# A nanobody against a putative Se/S carrier protein-like domain

The target is the putative Se/S carrier protein-like domain-containing protein from the Terrabacteria group.

Target sequence: MREKTLQCILSFHNTVDALQMEKLGKEKDLSGRLIPLPSVISAGCGLAWSTALENKESTLAACKEAGLEPSAVHEILF

Starting nanobody sequence: QVQLQESGGGLVQPGGSLRLSCAASGFSVRDNDMSWVRQAPGEGREWVSTIKWGGGDTYYADSVEGRFTIARDNVKNTLYLLMDSLKSDDTAVYYCARTRAGGGIYLILYWGQGTQVTVSS

Structure prediction before any mutation:
Amino acid sequence: MREKTLQCILSFHNTVDALQMEKLGKEKDLSGRLIPLPSVISAGCGLAWSTALENKESTLAACKEAGLEPSAVHEILF
Amino acid sequence: QVQLQESGGGLVQPGGSLRLSCAASGFSVRDNDMSWVRQAPGEGREWVSTIKWGGGDTYYADSVEGRFTIARDNVKNTLYLLMDSLKSDDTAVYYCARTRAGGGIYLILYWGQGTQVTVSS
């Protein structure tokens, strides 16, 4: 069976915020990337930020410092 | 309300065995994908095993395959992890989790509190 990994998924209220997350990721050299919002998550816009679960706190801290508020934070096995 | 309570952890010598239990309430383990995840000191959480709802297909991380067995008792509404041939690398807090599948992804709906397993000589 394919090995599953734990990921932290940030969803956003709108596409502008999701694109701001991608910009923030580049500016701060954050581990992660934009992905289509997984179908199992039923809130937010169609884009989400995905990173390894161990990066959850540092990613949220960077968002807070930049004034970017995700709509929700999710944990998945992918 | 949903509750997950792990038990059965402890100190064991290398090569030993343990059975972990996860008593569930507020939902049926039969009707959910259930997973074990562990966290070693200073490490991130690592997926260990999943048992699928219904038919109960099982999946294991490469590091534990052949040594660990996930099982459930639908009458007692309890998830198990049977651990054999334990190694020091298996030392971790073990969490059970209720998950929901969609599109090849398991969303973690609820974590248990964890039970400590320590393997030392």

All structures and outcomes described here are model predictions, and none comes from an experiment.

## CDR3 and the target's C-terminal strand

The first mutant combines Y59H in the binder's CDR2 with I105V in its CDR3. Y59 has no lasting contact with the target, while I105 rests against target P38, V40, I76 and F78. Predicted binding is improved, and this mutant becomes the parent, the design on which further swaps are made. H59 also lacks a steady partner. V105 keeps all the contacts except P38, and binder W47 gains a backbone hydrogen bond with target K4. The smaller side chain may let the nanobody settle differently, but neither swap can be credited alone.

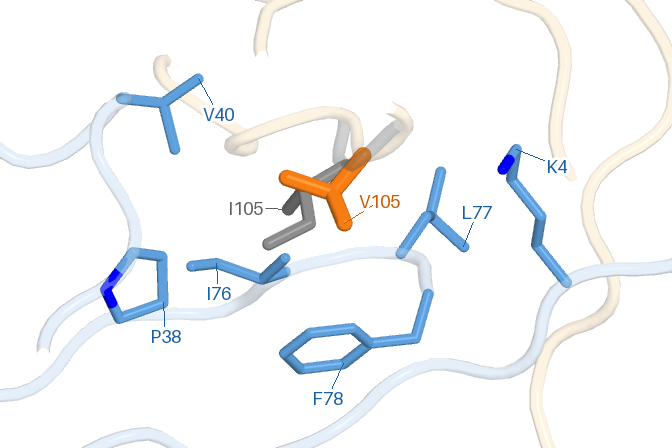
I105V near target P38, V40, I76 and F78, with the old side chain gray, the new one orange and target residues blue. Dashes in these pictures mark polar contacts in a single prediction; the description keeps to bonds found in a majority of the models.

Y106I and L107I alter the next two binder positions. Y106 lies against target K4 and L77 and pairs its backbone with L77, while L107 touches target V40, H74 and I76. Predicted affinity decreases. The mutant cannot be placed reliably, so its contacts are unknown, but hydrophobic character alone seems insufficient here.

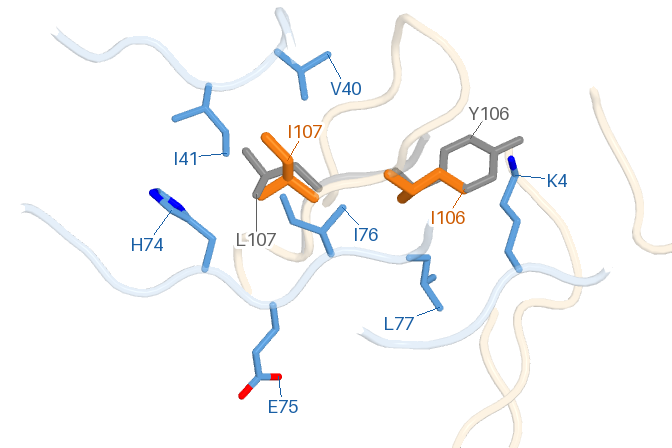
Y106I and L107I beside target K4, V40, I76 and L77.

Another mutant pairs G104E with Y106F. The G104 backbone hydrogen-bonds to target K4, which Y106 also touches. The pair is computed to be unfavorable, and its binding geometry is uncertain. Losing glycine's backbone freedom or tyrosine's hydroxyl could be responsible.

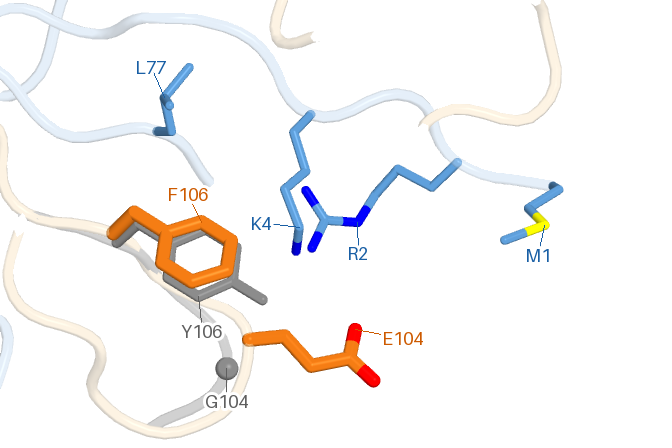
G104E and Y106F with target M1, R2, K4 and L77.

Y106L with L107G replaces the ring against target K4 and L77 and removes the side chain against target V40, H74 and I76. This mutant is expected to be a much weaker binder. No dependable complex emerges, plausibly because glycine gives up nonpolar packing and loosens the loop, while leucine cannot reproduce a flat ring.

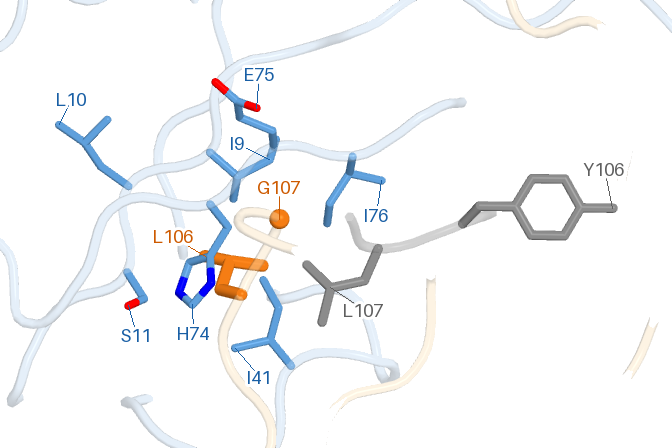
Y106L and L107G laid onto the parent's pose, near target I41, H74, E75 and I76.

## The target's S39 loop and the nearby strand

G102R puts a long, positive side chain where the binder only grazes target S39 and V40. Predicted binding is essentially unchanged, and the swap is not kept. R102 leans on S39, but binder V105 loses target V40 and I76, and binder W47 loses its backbone bond to target K4. Binder D62 also approaches the similarly charged target E3. The new contact may simply offset these costs.

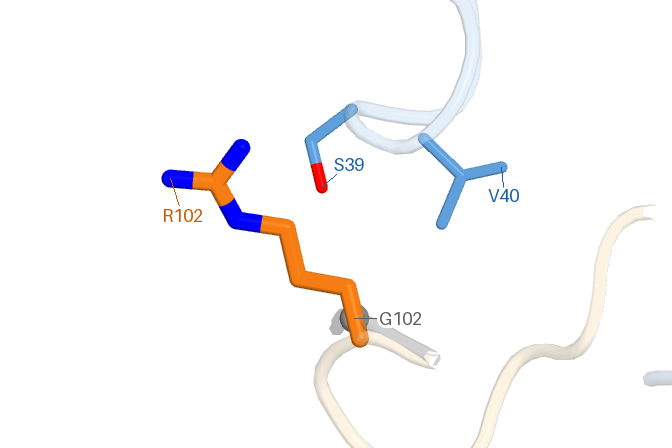
G102R beside target S39 and V40.

H59I and G103E change a binder residue with no steady partner and a glycine that brushes target S39. Predicted binding is reduced. With no trustworthy placement of the mutant, contacts cannot explain the loss.

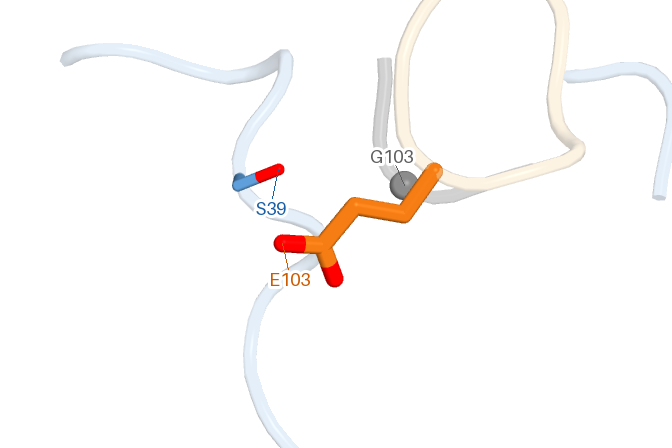
G103E beside target S39.

V105F and Y106M add a ring at the position facing target V40, I76 and F78 and remove the one facing target K4 and L77. The result is expected to be a weaker binder. Its docking is unresolved, though phenylalanine may be too bulky, or methionine a poor substitute for tyrosine.

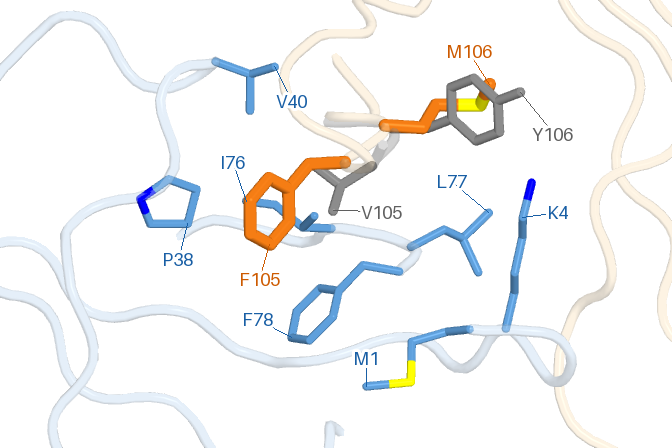
V105F and Y106M among target K4, P38, V40, I76, L77 and F78.

H59Y restores the starting residue at a position without stable target contact, while L107V shortens the side chain on target V40, H74 and I76. Predicted affinity decreases sharply, and the modelled complex is unreliable. Valine may fall short of the nonpolar patch, but the reversion at 59 could also contribute.

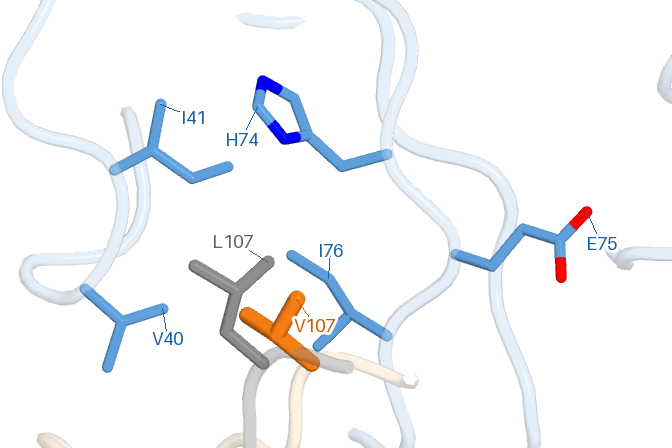
L107V near target V40, H74 and I76.

G103D comes together with I108V. G103 skims target S39, whereas I108 contacts target L6, E75 and L77 and shares a backbone hydrogen bond with E75. The combination is computed to be favorable, and both swaps enter the parent. D103 now hydrogen-bonds to S39, and V108 retains E75 and L77 but releases L6. Elsewhere, binder W47 gains target R2, binder L107 loses target H74, and binder D62 nears the like charge of target E3. Aspartate is a good acceptor for a serine hydroxyl, so the new bond is a plausible cause, although its effect is not isolated.

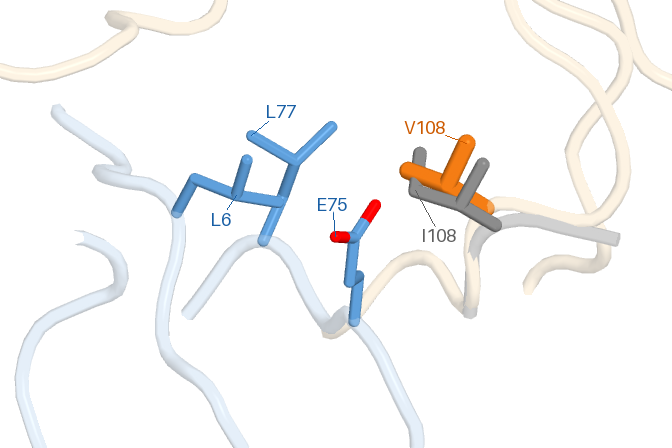
I108V with target L6, E75 and L77.

## The surfaces around target K4, L77 and V40

G104Y and Y106W enlarge two binder residues that meet target K4, the second of which also lies on target L77. Predicted binding is greatly reduced relative to the new parent. No clear binding mode is found, perhaps because the larger rings crowd this surface.

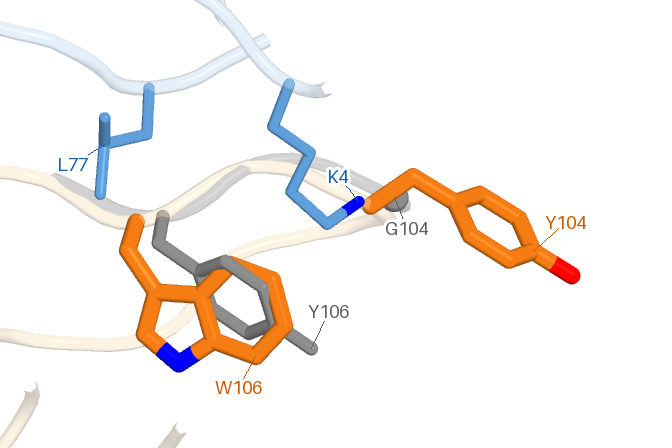
G104Y and Y106W beside target K4 and L77.

In the mutant with A101L and L107E, the original alanine only just reaches target V40, and the original leucine covers target V40 and I76. The swaps are computed to be strongly unfavorable. The new contacts are uncertain, but a charge on this nonpolar patch is probably costly, and bulk at 101 may add to the penalty.

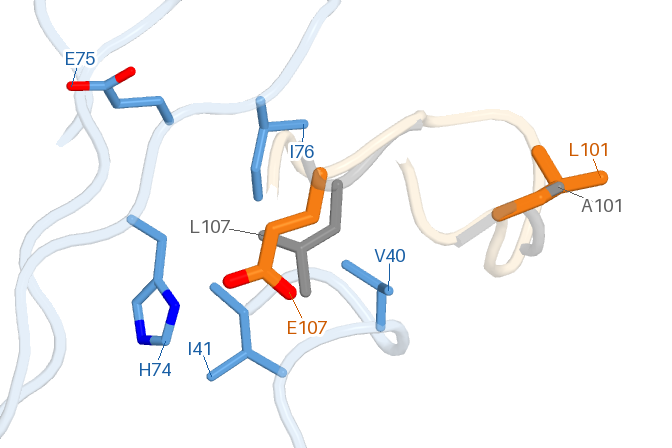
A101L and L107E near target V40, I41 and I76.

Y106F returns with V108L, removing the hydroxyl from the ring on target K4 and L77 and lengthening the residue on target E75 and L77. Predicted affinity decreases steeply, and no credible arrangement results. Both mutants containing F106 fare poorly, which hints that the hydroxyl matters, but each carries a second swap.

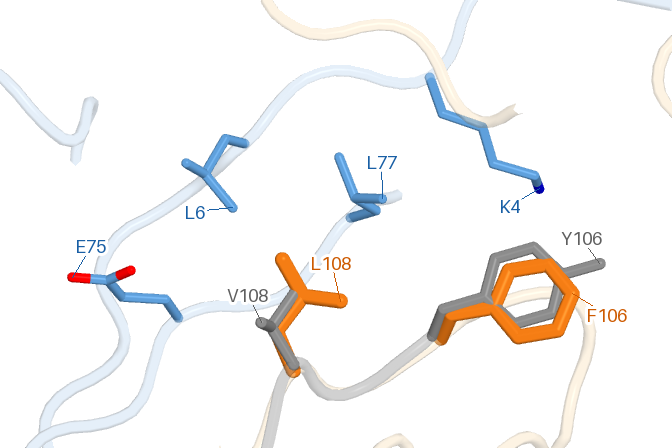
Y106F and V108L with target K4, L6, E75 and L77.

V105I and L107I reshape two binder side chains that share target V40 and I76, with V105 also touching target F78. Conservative as the swaps are, the mutant is expected to be a far weaker binder, and its position on the target is poorly defined. Since the starting design docks with I105, suspicion falls more on L107I or on the combination.

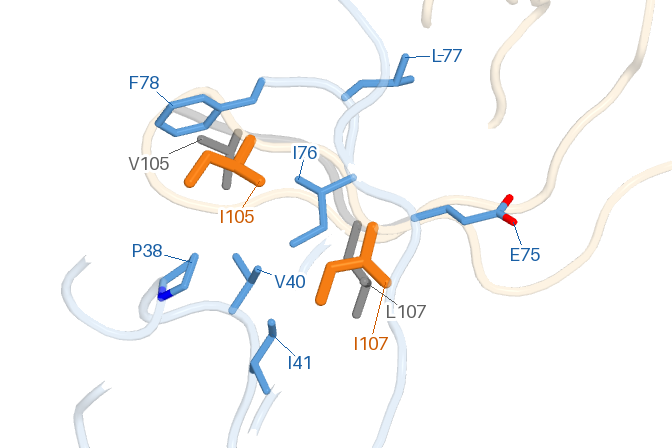
V105I and L107I among target P38, V40, I76 and F78.

D103E extends the acid that bonds to target S39, and L107Y puts a ring in place of the leucine on target V40 and I76. Predicted binding is markedly reduced. There is no reliable structure to show why, but either side chain may be too large for its site.

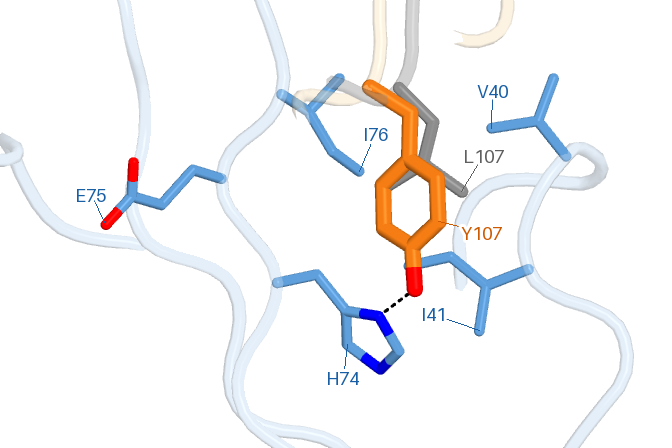
L107Y near target V40, I41, H74 and I76.

Y106W alone enlarges the ring against target K4 and L77. It is computed to be highly unfavorable, leaving no convincing bound model. Aromatic character is therefore not enough at 106. The broader indole may disturb the backbone pairing with L77.

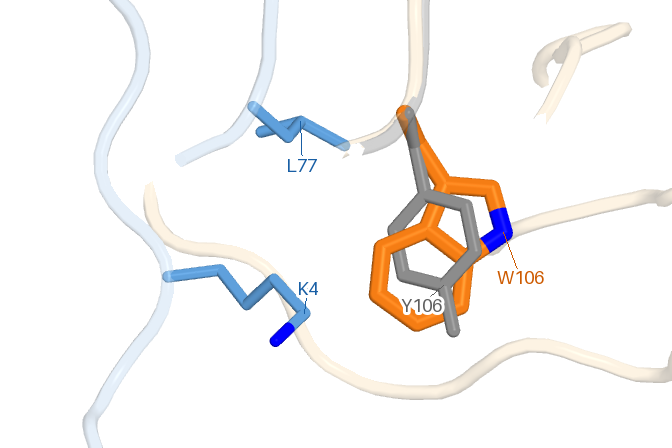
Y106W beside target K4 and L77.

## The patch at target P38, I76 and F78

V105M replaces the branched side chain on target V40, I76 and F78 with a longer, unbranched one. Predicted affinity increases, and the swap is kept. M105 holds I76 and F78 and trades V40 for target P38. Binder E46 now touches target E3, while binder W47 leaves target R2. Because isoleucine also reaches P38, that contact alone is an unlikely explanation. Methionine's flexibility may let it fit the patch with less strain.

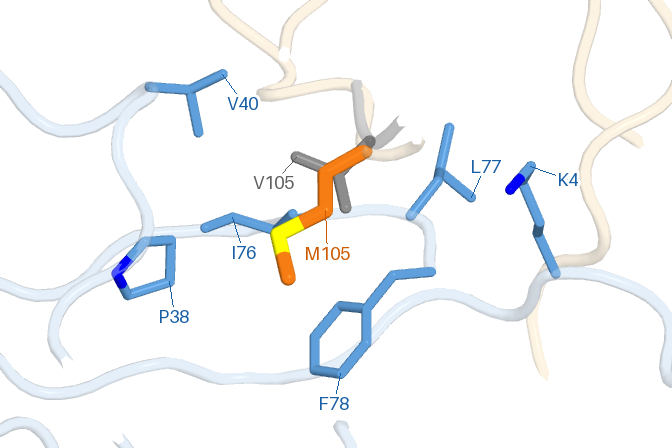
V105M among target P38, V40, I76 and F78.

## The interface as a whole

The best design carries Y59H, G103D, I105M and I108V relative to the start. It is expected to be a much stronger binder than the starting nanobody, although its interface is predicted with only moderate confidence.

Final nanobody sequence: QVQLQESGGGLVQPGGSLRLSCAASGFSVRDNDMSWVRQAPGEGREWVSTIKWGGGDTHYADSVEGRFTIARDNVKNTLYLLMDSLKSDDTAVYYCARTRAGDGMYLVLYWGQGTQVTVSS

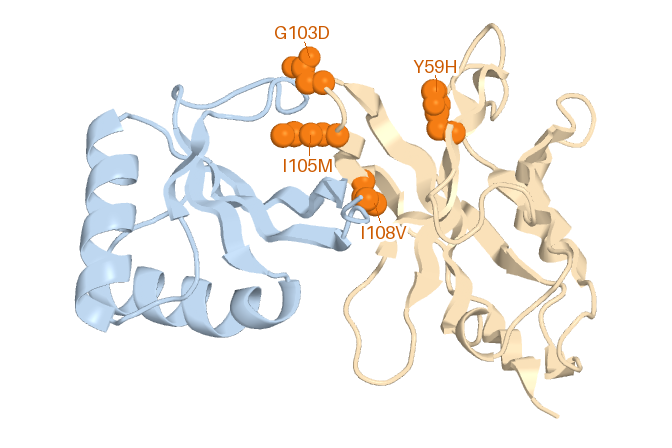
The final complex, with the target pale blue, the binder pale orange and the side chains that differ from the start as orange spheres.

The predictions favor a CDR3 that pairs with the target's C-terminal strand, joining the backbones of binder 106 and 108 to target L77 and E75. The framework supports it, with binder W47 on target K4 and L77, and binder W111 on target L6 and E75.

Along CDR3, the preferred side chains are a flexible, nonpolar methionine at 105, tyrosine at 106, leucine at 107 and a compact valine at 108. Just before them, the favored design has a short acid at 103 for target S39 and glycine at 104, while binder R100 bonds to the backbone of target V40.

The clearest thing to avoid is tryptophan at 106. The predictions also disfavor every other tested replacement of Y106, L107 or G104, as well as glutamate at 103, phenylalanine at 105 and leucine at 101 or 108, though that evidence comes entirely from paired swaps.